The target is a DUF930 domain-containing protein from Hyphomicrobiales, and the sequence used may be just one domain of it. The site lay mostly on strands, where target residues L80, F99, L100 and Y115 were accompanied by the charged R82, E102, K112 and K116, with D78 and P84 in loops.

Target sequence: MRLKKLIVIAGLAIACSEQAATALTDDKLNGQLLKLDPATRLEQTCDTEVMMRINEENKDFKVDKVIAYSLSEPTVSDNLIRAPGAVLRSHGNWYRLSFLCETGPRHLDAHKLQYKIGPVIPREEWTQYYLYD

The binder was a 119-residue nanobody, numbered sequentially along its chain, as is the target.

Starting nanobody: QVKLQESGGGLVQPGGSLRLSCASSVPISRFYLMGWYRQAPGKQRELVAGIFNDGGTYYADSVKGRFTISRDDAKNTVFLQMNSLTTEDTAVYYCNAVRFTDDGMYEYWGQGTQVTVSS

Folding the sequences together gives this model.
Amino acid sequence: MRLKKLIVIAGLAIACSEQAATALTDDKLNGQLLKLDPATRLEQTCDTEVMMRINEENKDFKVDKVIAYSLSEPTVSDNLIRAPGAVLRSHGNWYRLSFLCETGPRHLDAHKLQYKIGPVIPREEWTQYYLYD
Amino acid sequence: QVKLQESGGGLVQPGGSLRLSCASSVPISRFYLMGWYRQAPGKQRELVAGIFNDGGTYYADSVKGRFTISRDDAKNTVFLQMNSLTTEDTAVYYCNAVRFTDDGMYEYWGQGTQVTVSS
Repeated sequence: MRLKKLIVIAGLAIACSEQAATALTDDKLNGQLLKLDPATRLEQTCDTEVMMRINEENKDFKVDKVIAYSLSEPTVSDNLIRAPGAVLRSHGNWYRLSFLCETGPRHLDAHKLQYKIGPVIPREEWTQYYLYD
Repeated sequence: QVKLQESGGGLVQPGGSLRLSCASSVPISRFYLMGWYRQAPGKQRELVAGIFNDGGTYYADSVKGRFTISRDDAKNTVFLQMNSLTTEDTAVYYCNAVRFTDDGMYEYWGQGTQVTVSS
């Protein structure tokens, strides 16, 4: 299982956008994830994995936020999320993002991930998608 | 232009078996994930089984141990072997494929094939 270095806080807490999250131990991260309902846990785990993978694979990016549902609702099945209308934030810009992610049955780790970074979202479009600095 | 064509649906008694096929007009190696969804009357469409381009498989809990998904890249075809069928497996079964391109993620759907499990 890959050690995760960043925590993406889902839902009501957007407070970590400007902070590098301190990496948690696998046990502590799993404990926080297990407090979430299964669908939210799936999304959180997958958002975190796609963010980490993009930063590892694309040195021009410094992704600090992924939102799976910004442009359209993702399709969720048990352990699988398909997010064609996601977005990412890097260096104060928002980009279109598509990803597909499968986790294990407890939604604690990603087993499959494929993504594509799309074009930057023009700033005049941010308000309609609830995007901010 | 991607086309997906299902075959192998029909009427079967409880406990019986069916094998669904999904033929693709393009090489299935282009798809990251292919699979089968089903939709019973009055219910939401649900993912039944999937097969990734690396051969990894996914099954819904309701079909594990009874259904097997497989692929034949030479025939551009994905199969769903359905065993020990019950009336709760009655649905329209749809082939689905997911492809990542330079400009995004795209899905393709077949027209569906009816599976009816009835005495």

All structures and outcomes here come from predictions of the interface, and no affinity was measured. Each variant was built from and compared with the reference, the best design up to that point.

## Variant 1: N96K and M105I

Both swaps fell in CDR3, where N96 hydrogen-bonded to target R82 and M105 lay against target R82 and P84. Together they were predicted to destabilize the complex greatly, and the starting design remained the reference. No reliable binding arrangement emerged. Lysine may have been repelled by the arginine, but either swap could have been responsible.

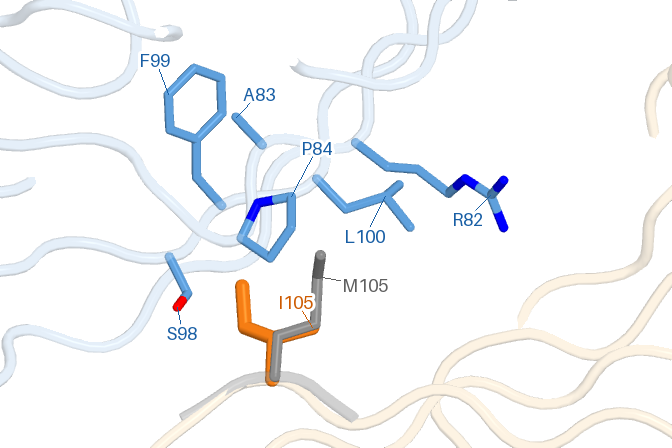
M105I is overlaid on the reference pose near target R82 and P84, with the old side chain gray, the new one orange and target residues blue. The close-ups each come from a single predicted structure, whose polar contacts are dashed; the text goes by what most predictions agree on, which may be fewer bonds.

## Variant 2: Y58F and F100Y

In CDR2, Y58 only grazed target S77, D78, N79 and E102, while F100 in CDR3 rested on target S98, F99, L100, Q114 and Y115. The variant was a far poorer predicted binder and was dropped. Its position on the target was uncertain, so the effects of removing one hydroxyl and adding another could not be separated.

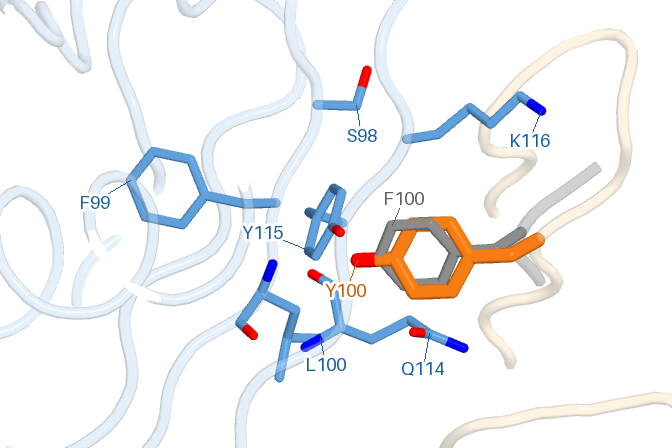
F100Y is overlaid on the reference pose among target S98, F99, L100, Q114 and Y115.

## Variant 3: E107Q

E107, in CDR3, formed a salt bridge with target R82. The swap brought a large predicted loss and was not kept. Glutamine still hydrogen-bonded to the arginine, and binder D102 gained a salt bridge with target K116. Since glutamine is nearly the same shape as glutamate, the missing negative charge was the likely cause.

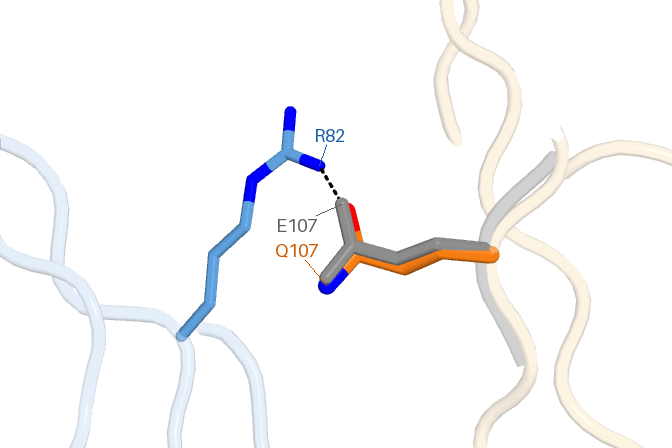
E107Q is shown beside target R82.

## Variant 4: N96M and F100P

These CDR3 swaps replaced N96, a hydrogen-bond partner of target R82, and F100, whose ring covered the patch around target L100 and Y115. They were predicted to diminish binding sharply and were discarded. No dependable pose was found. Methionine is a weak hydrogen-bond partner, and proline both removes the aromatic surface and constrains the backbone, so either could have contributed.

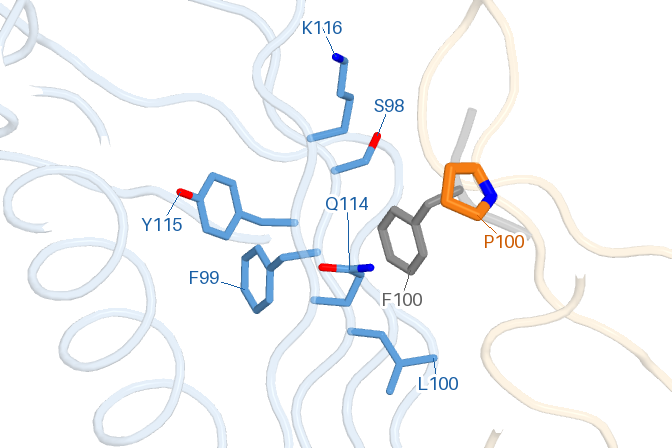
F100P is overlaid on the reference pose near target F99, L100, Q114 and Y115.

## Variant 5: E107I

This time a hydrophobic residue replaced the CDR3 glutamate paired with target R82. The result was a poorer predicted binder, leaving the reference unchanged. Isoleucine leaned against the arginine, and the bridge from binder D102 to target K116 reappeared. Both neutral replacements pointed to a need for charge, though the contacts did not explain why isoleucine cost less than glutamine.

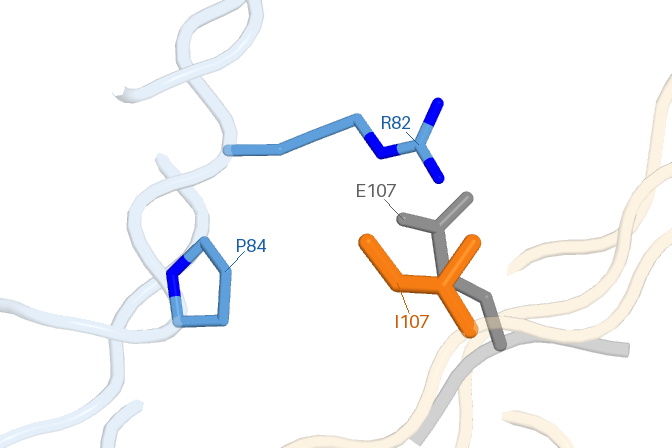
E107I is shown with target R82 and P84.

## Variant 6: G104L

G104, in CDR3, made only glancing contact with target S98 and K116. Leucine was predicted to destabilize the complex severely and was rejected. It merely brushed those residues and target R96, while binder Y58 gained a hydrogen bond to the backbone of target N79. These contacts did not account for the loss; the loop may have needed a backbone shape that glycine adopts more easily.

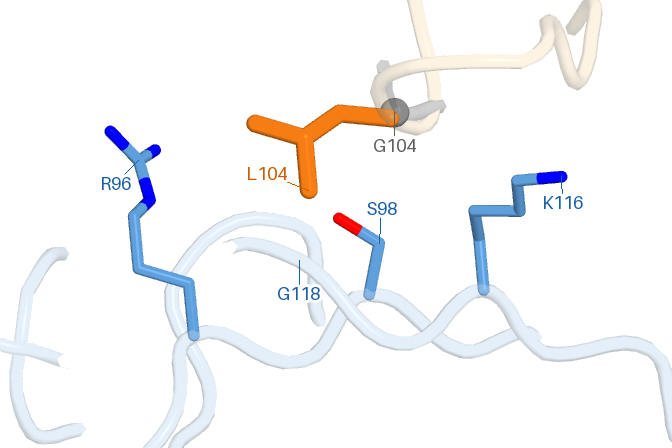
G104L is shown near target R96, S98, K116 and G118.

## Variant 7: Y58F

This CDR2 swap removed the hydroxyl from a tyrosine that skimmed target S77, D78, N79 and E102. It was predicted to boost binding, and the variant became the reference. F58 lightly touched target L80 and E102, binder L33 gained contact with target L80, and binder D61 no longer sat close to the like-charged target D78. The benefit probably came from this small resettling of the interface. It also cast suspicion on F100Y in variant 2.

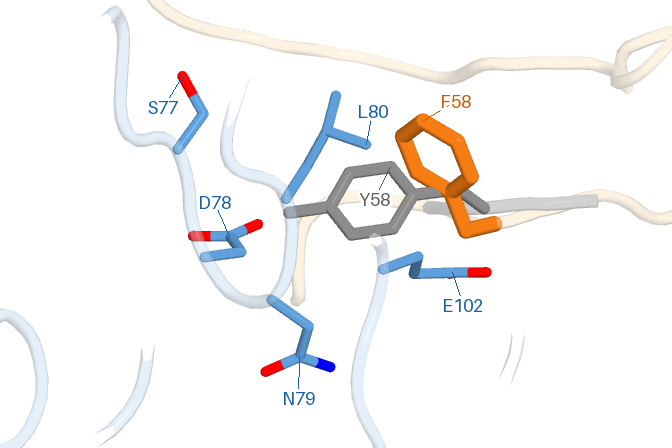
Y58F is shown with target S77, D78, N79, L80 and E102.

## Variant 8: V98D and R99I

In CDR3, V98 lay against target L100, and R99 had no lasting contact with the target. The pair gave a predicted gain, and both swaps were carried forward. D98 kept the contact with target L100 and added a salt bridge to target R82, while I99 remained unengaged. Binder L47 also reached target D78, and binder M105 reached target F99 and L100. A second acid beside the arginine was a plausible explanation, although neither swap was tested alone.

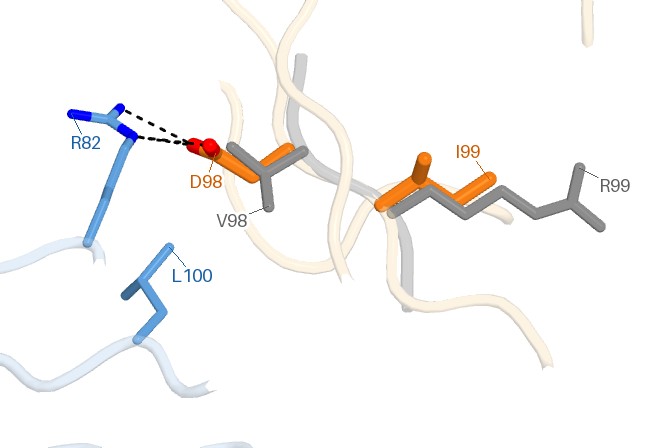
V98D and R99I are shown with target R82 and L100.

## Variant 9: M105L and Y106E

M105 now spanned target R82, A83, P84, F99 and L100, whereas its CDR3 neighbor Y106 had no consistent target partner. The swaps were predicted to stabilize the complex, and both joined the reference. L105 nestled against target R82, P84 and L100 and made a backbone hydrogen bond to target S98. Binder F100 traded contact with target S98 for target K116. Leucine may have seated the loop better, but E106, though it found no stable partner, could have helped indirectly.

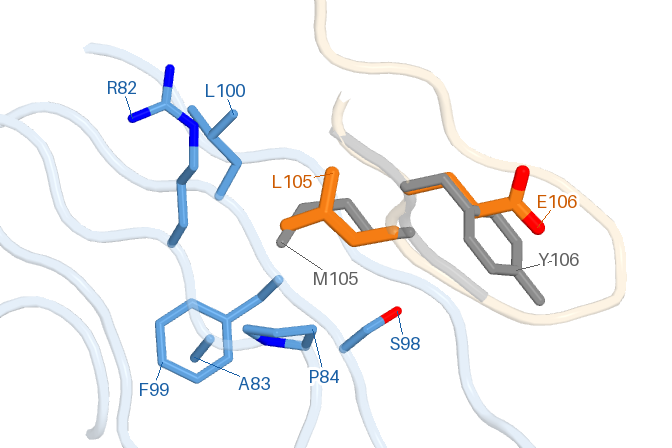
M105L and Y106E are shown with target R82, P84, S98 and L100.

## Variant 10: F58Y

This swap returned the hydroxyl to CDR2 residue F58, which by now rested on target E102. It produced a predicted loss, so phenylalanine stayed. The tyrosine lay against target N79, and binder D61 again approached target D78. Binder Y32 lost a hydrogen bond to the target L113 backbone, and binder L33 and L47 lost contact with target L80 and D78, respectively. Although binder D102 bridged to target K116, the hydroxyl appeared to shift the interface unfavorably, consistent with variant 7.

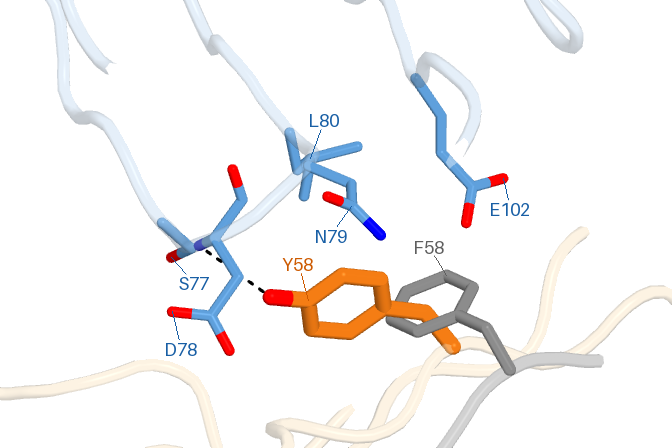
F58Y is shown with target D78, N79, L80 and E102.

## Variant 11: F100Y

In the reference, the CDR3 ring of F100 contacted target F99, L100, Q114, Y115 and K116. Tyrosine alone made a much poorer predicted binder and was set aside. As with both earlier variants that changed this position, no trustworthy pose resulted. The patch seemed to suit phenylalanine closely, perhaps offering a hydroxyl neither room nor a partner.

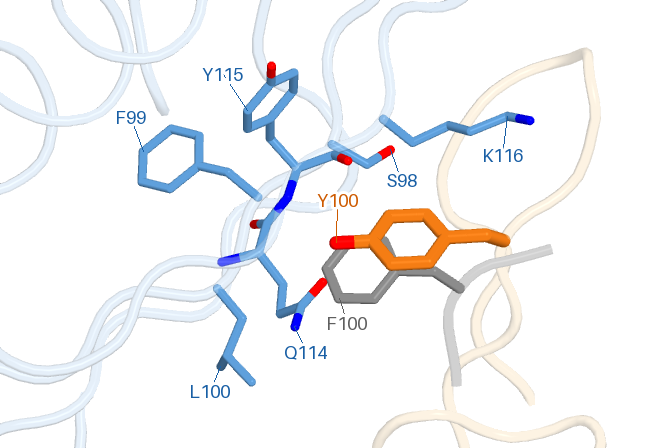
F100Y is shown among target F99, L100, Q114, Y115 and K116.

## Variant 12: L33I and F52N

L33 in CDR1 touched target L80 and L100, and F52 in CDR2 lay along target E102 and K112. The swaps were predicted to diminish binding greatly, and neither was kept. The nanobody adopted a different pose, with I33 against target L100 and Q114 and N52 hydrogen-bonded to target Q114. Losing the aromatic ring or reshaping the leucine may have undermined the original fit.

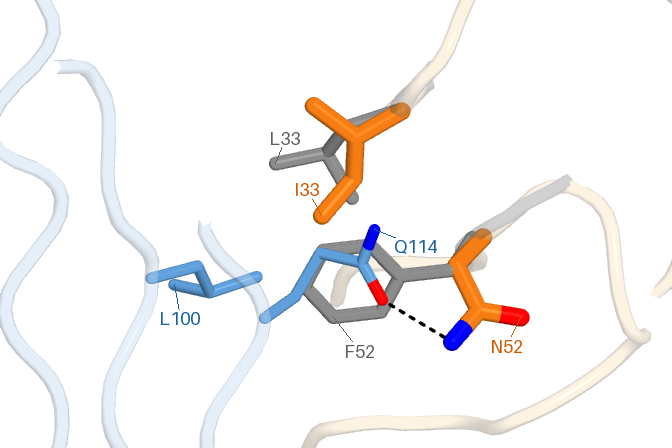
L33I and F52N are shown near target L100 and Q114, with the old binder overlaid on the new pose.

## Variant 13: F52Y and D102N

F52 in CDR2 contacted target E102 and K112, while D102 in CDR3 scarcely reached target K116. Predicted binding was essentially unchanged, and the reference stood. Y52 kept both contacts and hydrogen-bonded to target E102, N102 stayed peripheral, and binder Y32 lost its bond to the target L113 backbone. The bonds gained and lost may have offset each other.

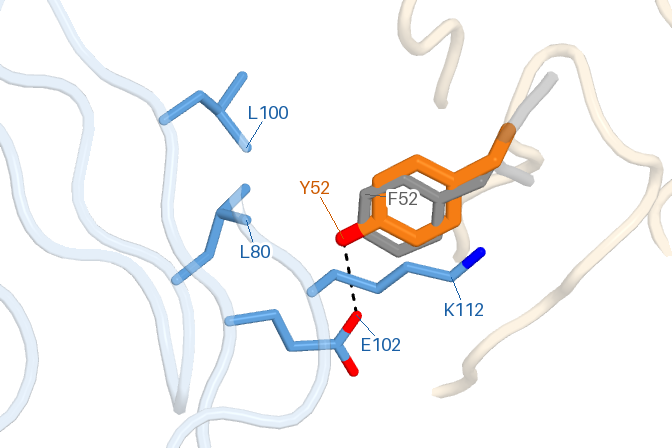
F52Y is shown with target L80, L100, E102 and K112.

## Variant 14: D98Y and T101Q

Within CDR3, D98 touched target L100 and formed a salt bridge with target R82, while T101 just grazed target K116. This variant was a poorer predicted binder and was not adopted. Y98 still touched both residues and hydrogen-bonded to the arginine, and binder F52 reached target L100. However, the arginine lost its salt bridges with binder positions 98 and 107 and its hydrogen bond with binder N96. Q101 remained marginal, so the bulky, uncharged tyrosine was the likelier cause, though it was not isolated.

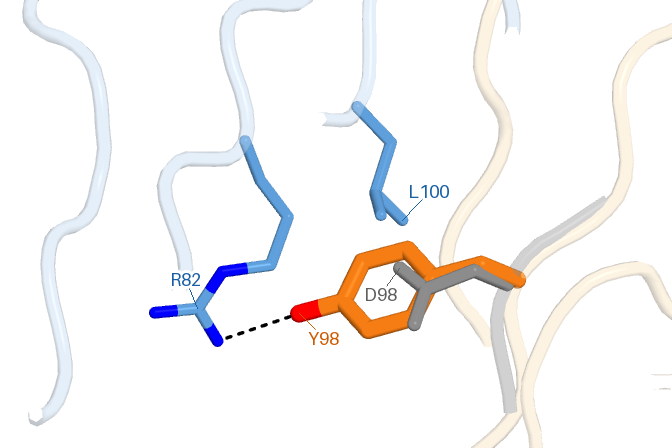
D98Y is shown with target R82 and L100.

## Variant 15: L105E

L105, in CDR3, sat against target R82, P84 and L100, with a backbone hydrogen bond to target S98. Glutamate brought a large predicted loss and was discarded. The variant had no well-defined pose. Despite the nearby arginine, this spot probably needed a nonpolar side chain, as methionine and leucine had provided.

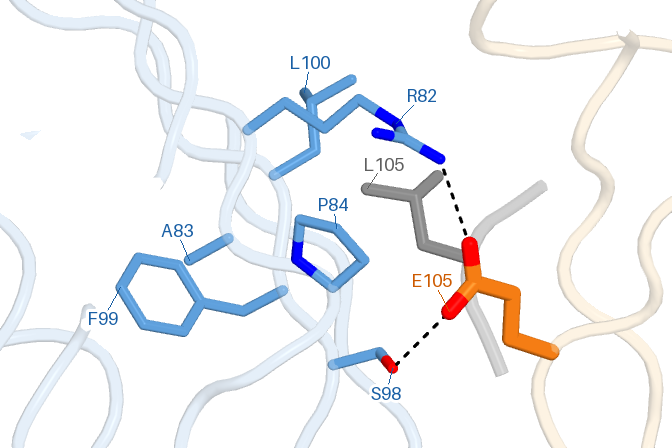
L105E is shown among target R82, A83, P84, F99 and L100.

## What the predictions favored

The best design was variant 9, which carried Y58F, V98D, R99I, M105L and Y106E. It was a far better predicted binder than the start, with a confidently modelled interface.

Final nanobody: QVKLQESGGGLVQPGGSLRLSCASSVPISRFYLMGWYRQAPGKQRELVAGIFNDGGTFYADSVKGRFTISRDDAKNTVFLQMNSLTTEDTAVYYCNADIFTDDGLEEYWGQGTQVTVSS

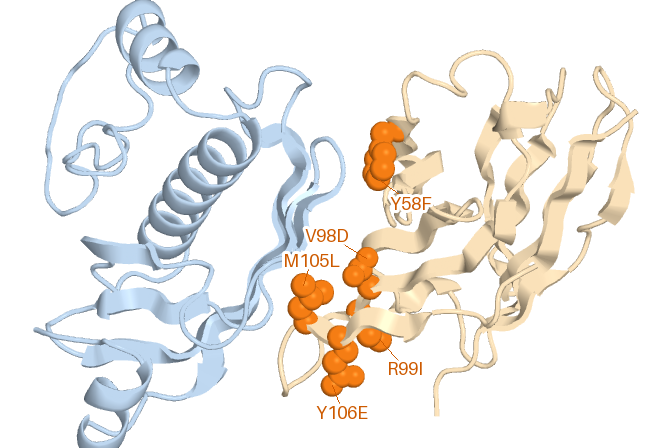
The final complex is shown with the target pale blue, the binder pale orange and the side chains that differ from the start as orange spheres.

The predictions favored surrounding target R82 with acids at binder positions 98 and 107, supported by hydrogen bonds from binder Y37 and N96. Around target L100, they favored hydrophobic cover from binder Y32, L33, F100 and L105. Beside target E102 and K112, the best design placed aromatic rings at binder positions 52 and 58, with binder D54 pairing with the lysine. Tyrosine appeared tolerable at binder position 52, while phenylalanine was preferred at 58.

The predictions argued against neutralizing binder E107, adding a hydroxyl to binder F58 or F100, replacing binder G104 with leucine, or putting an acid at binder position 105. Changes to binder N96, L33 and D98, and loss of the ring at binder position 52, also warranted caution, although those predicted losses all came from paired swaps.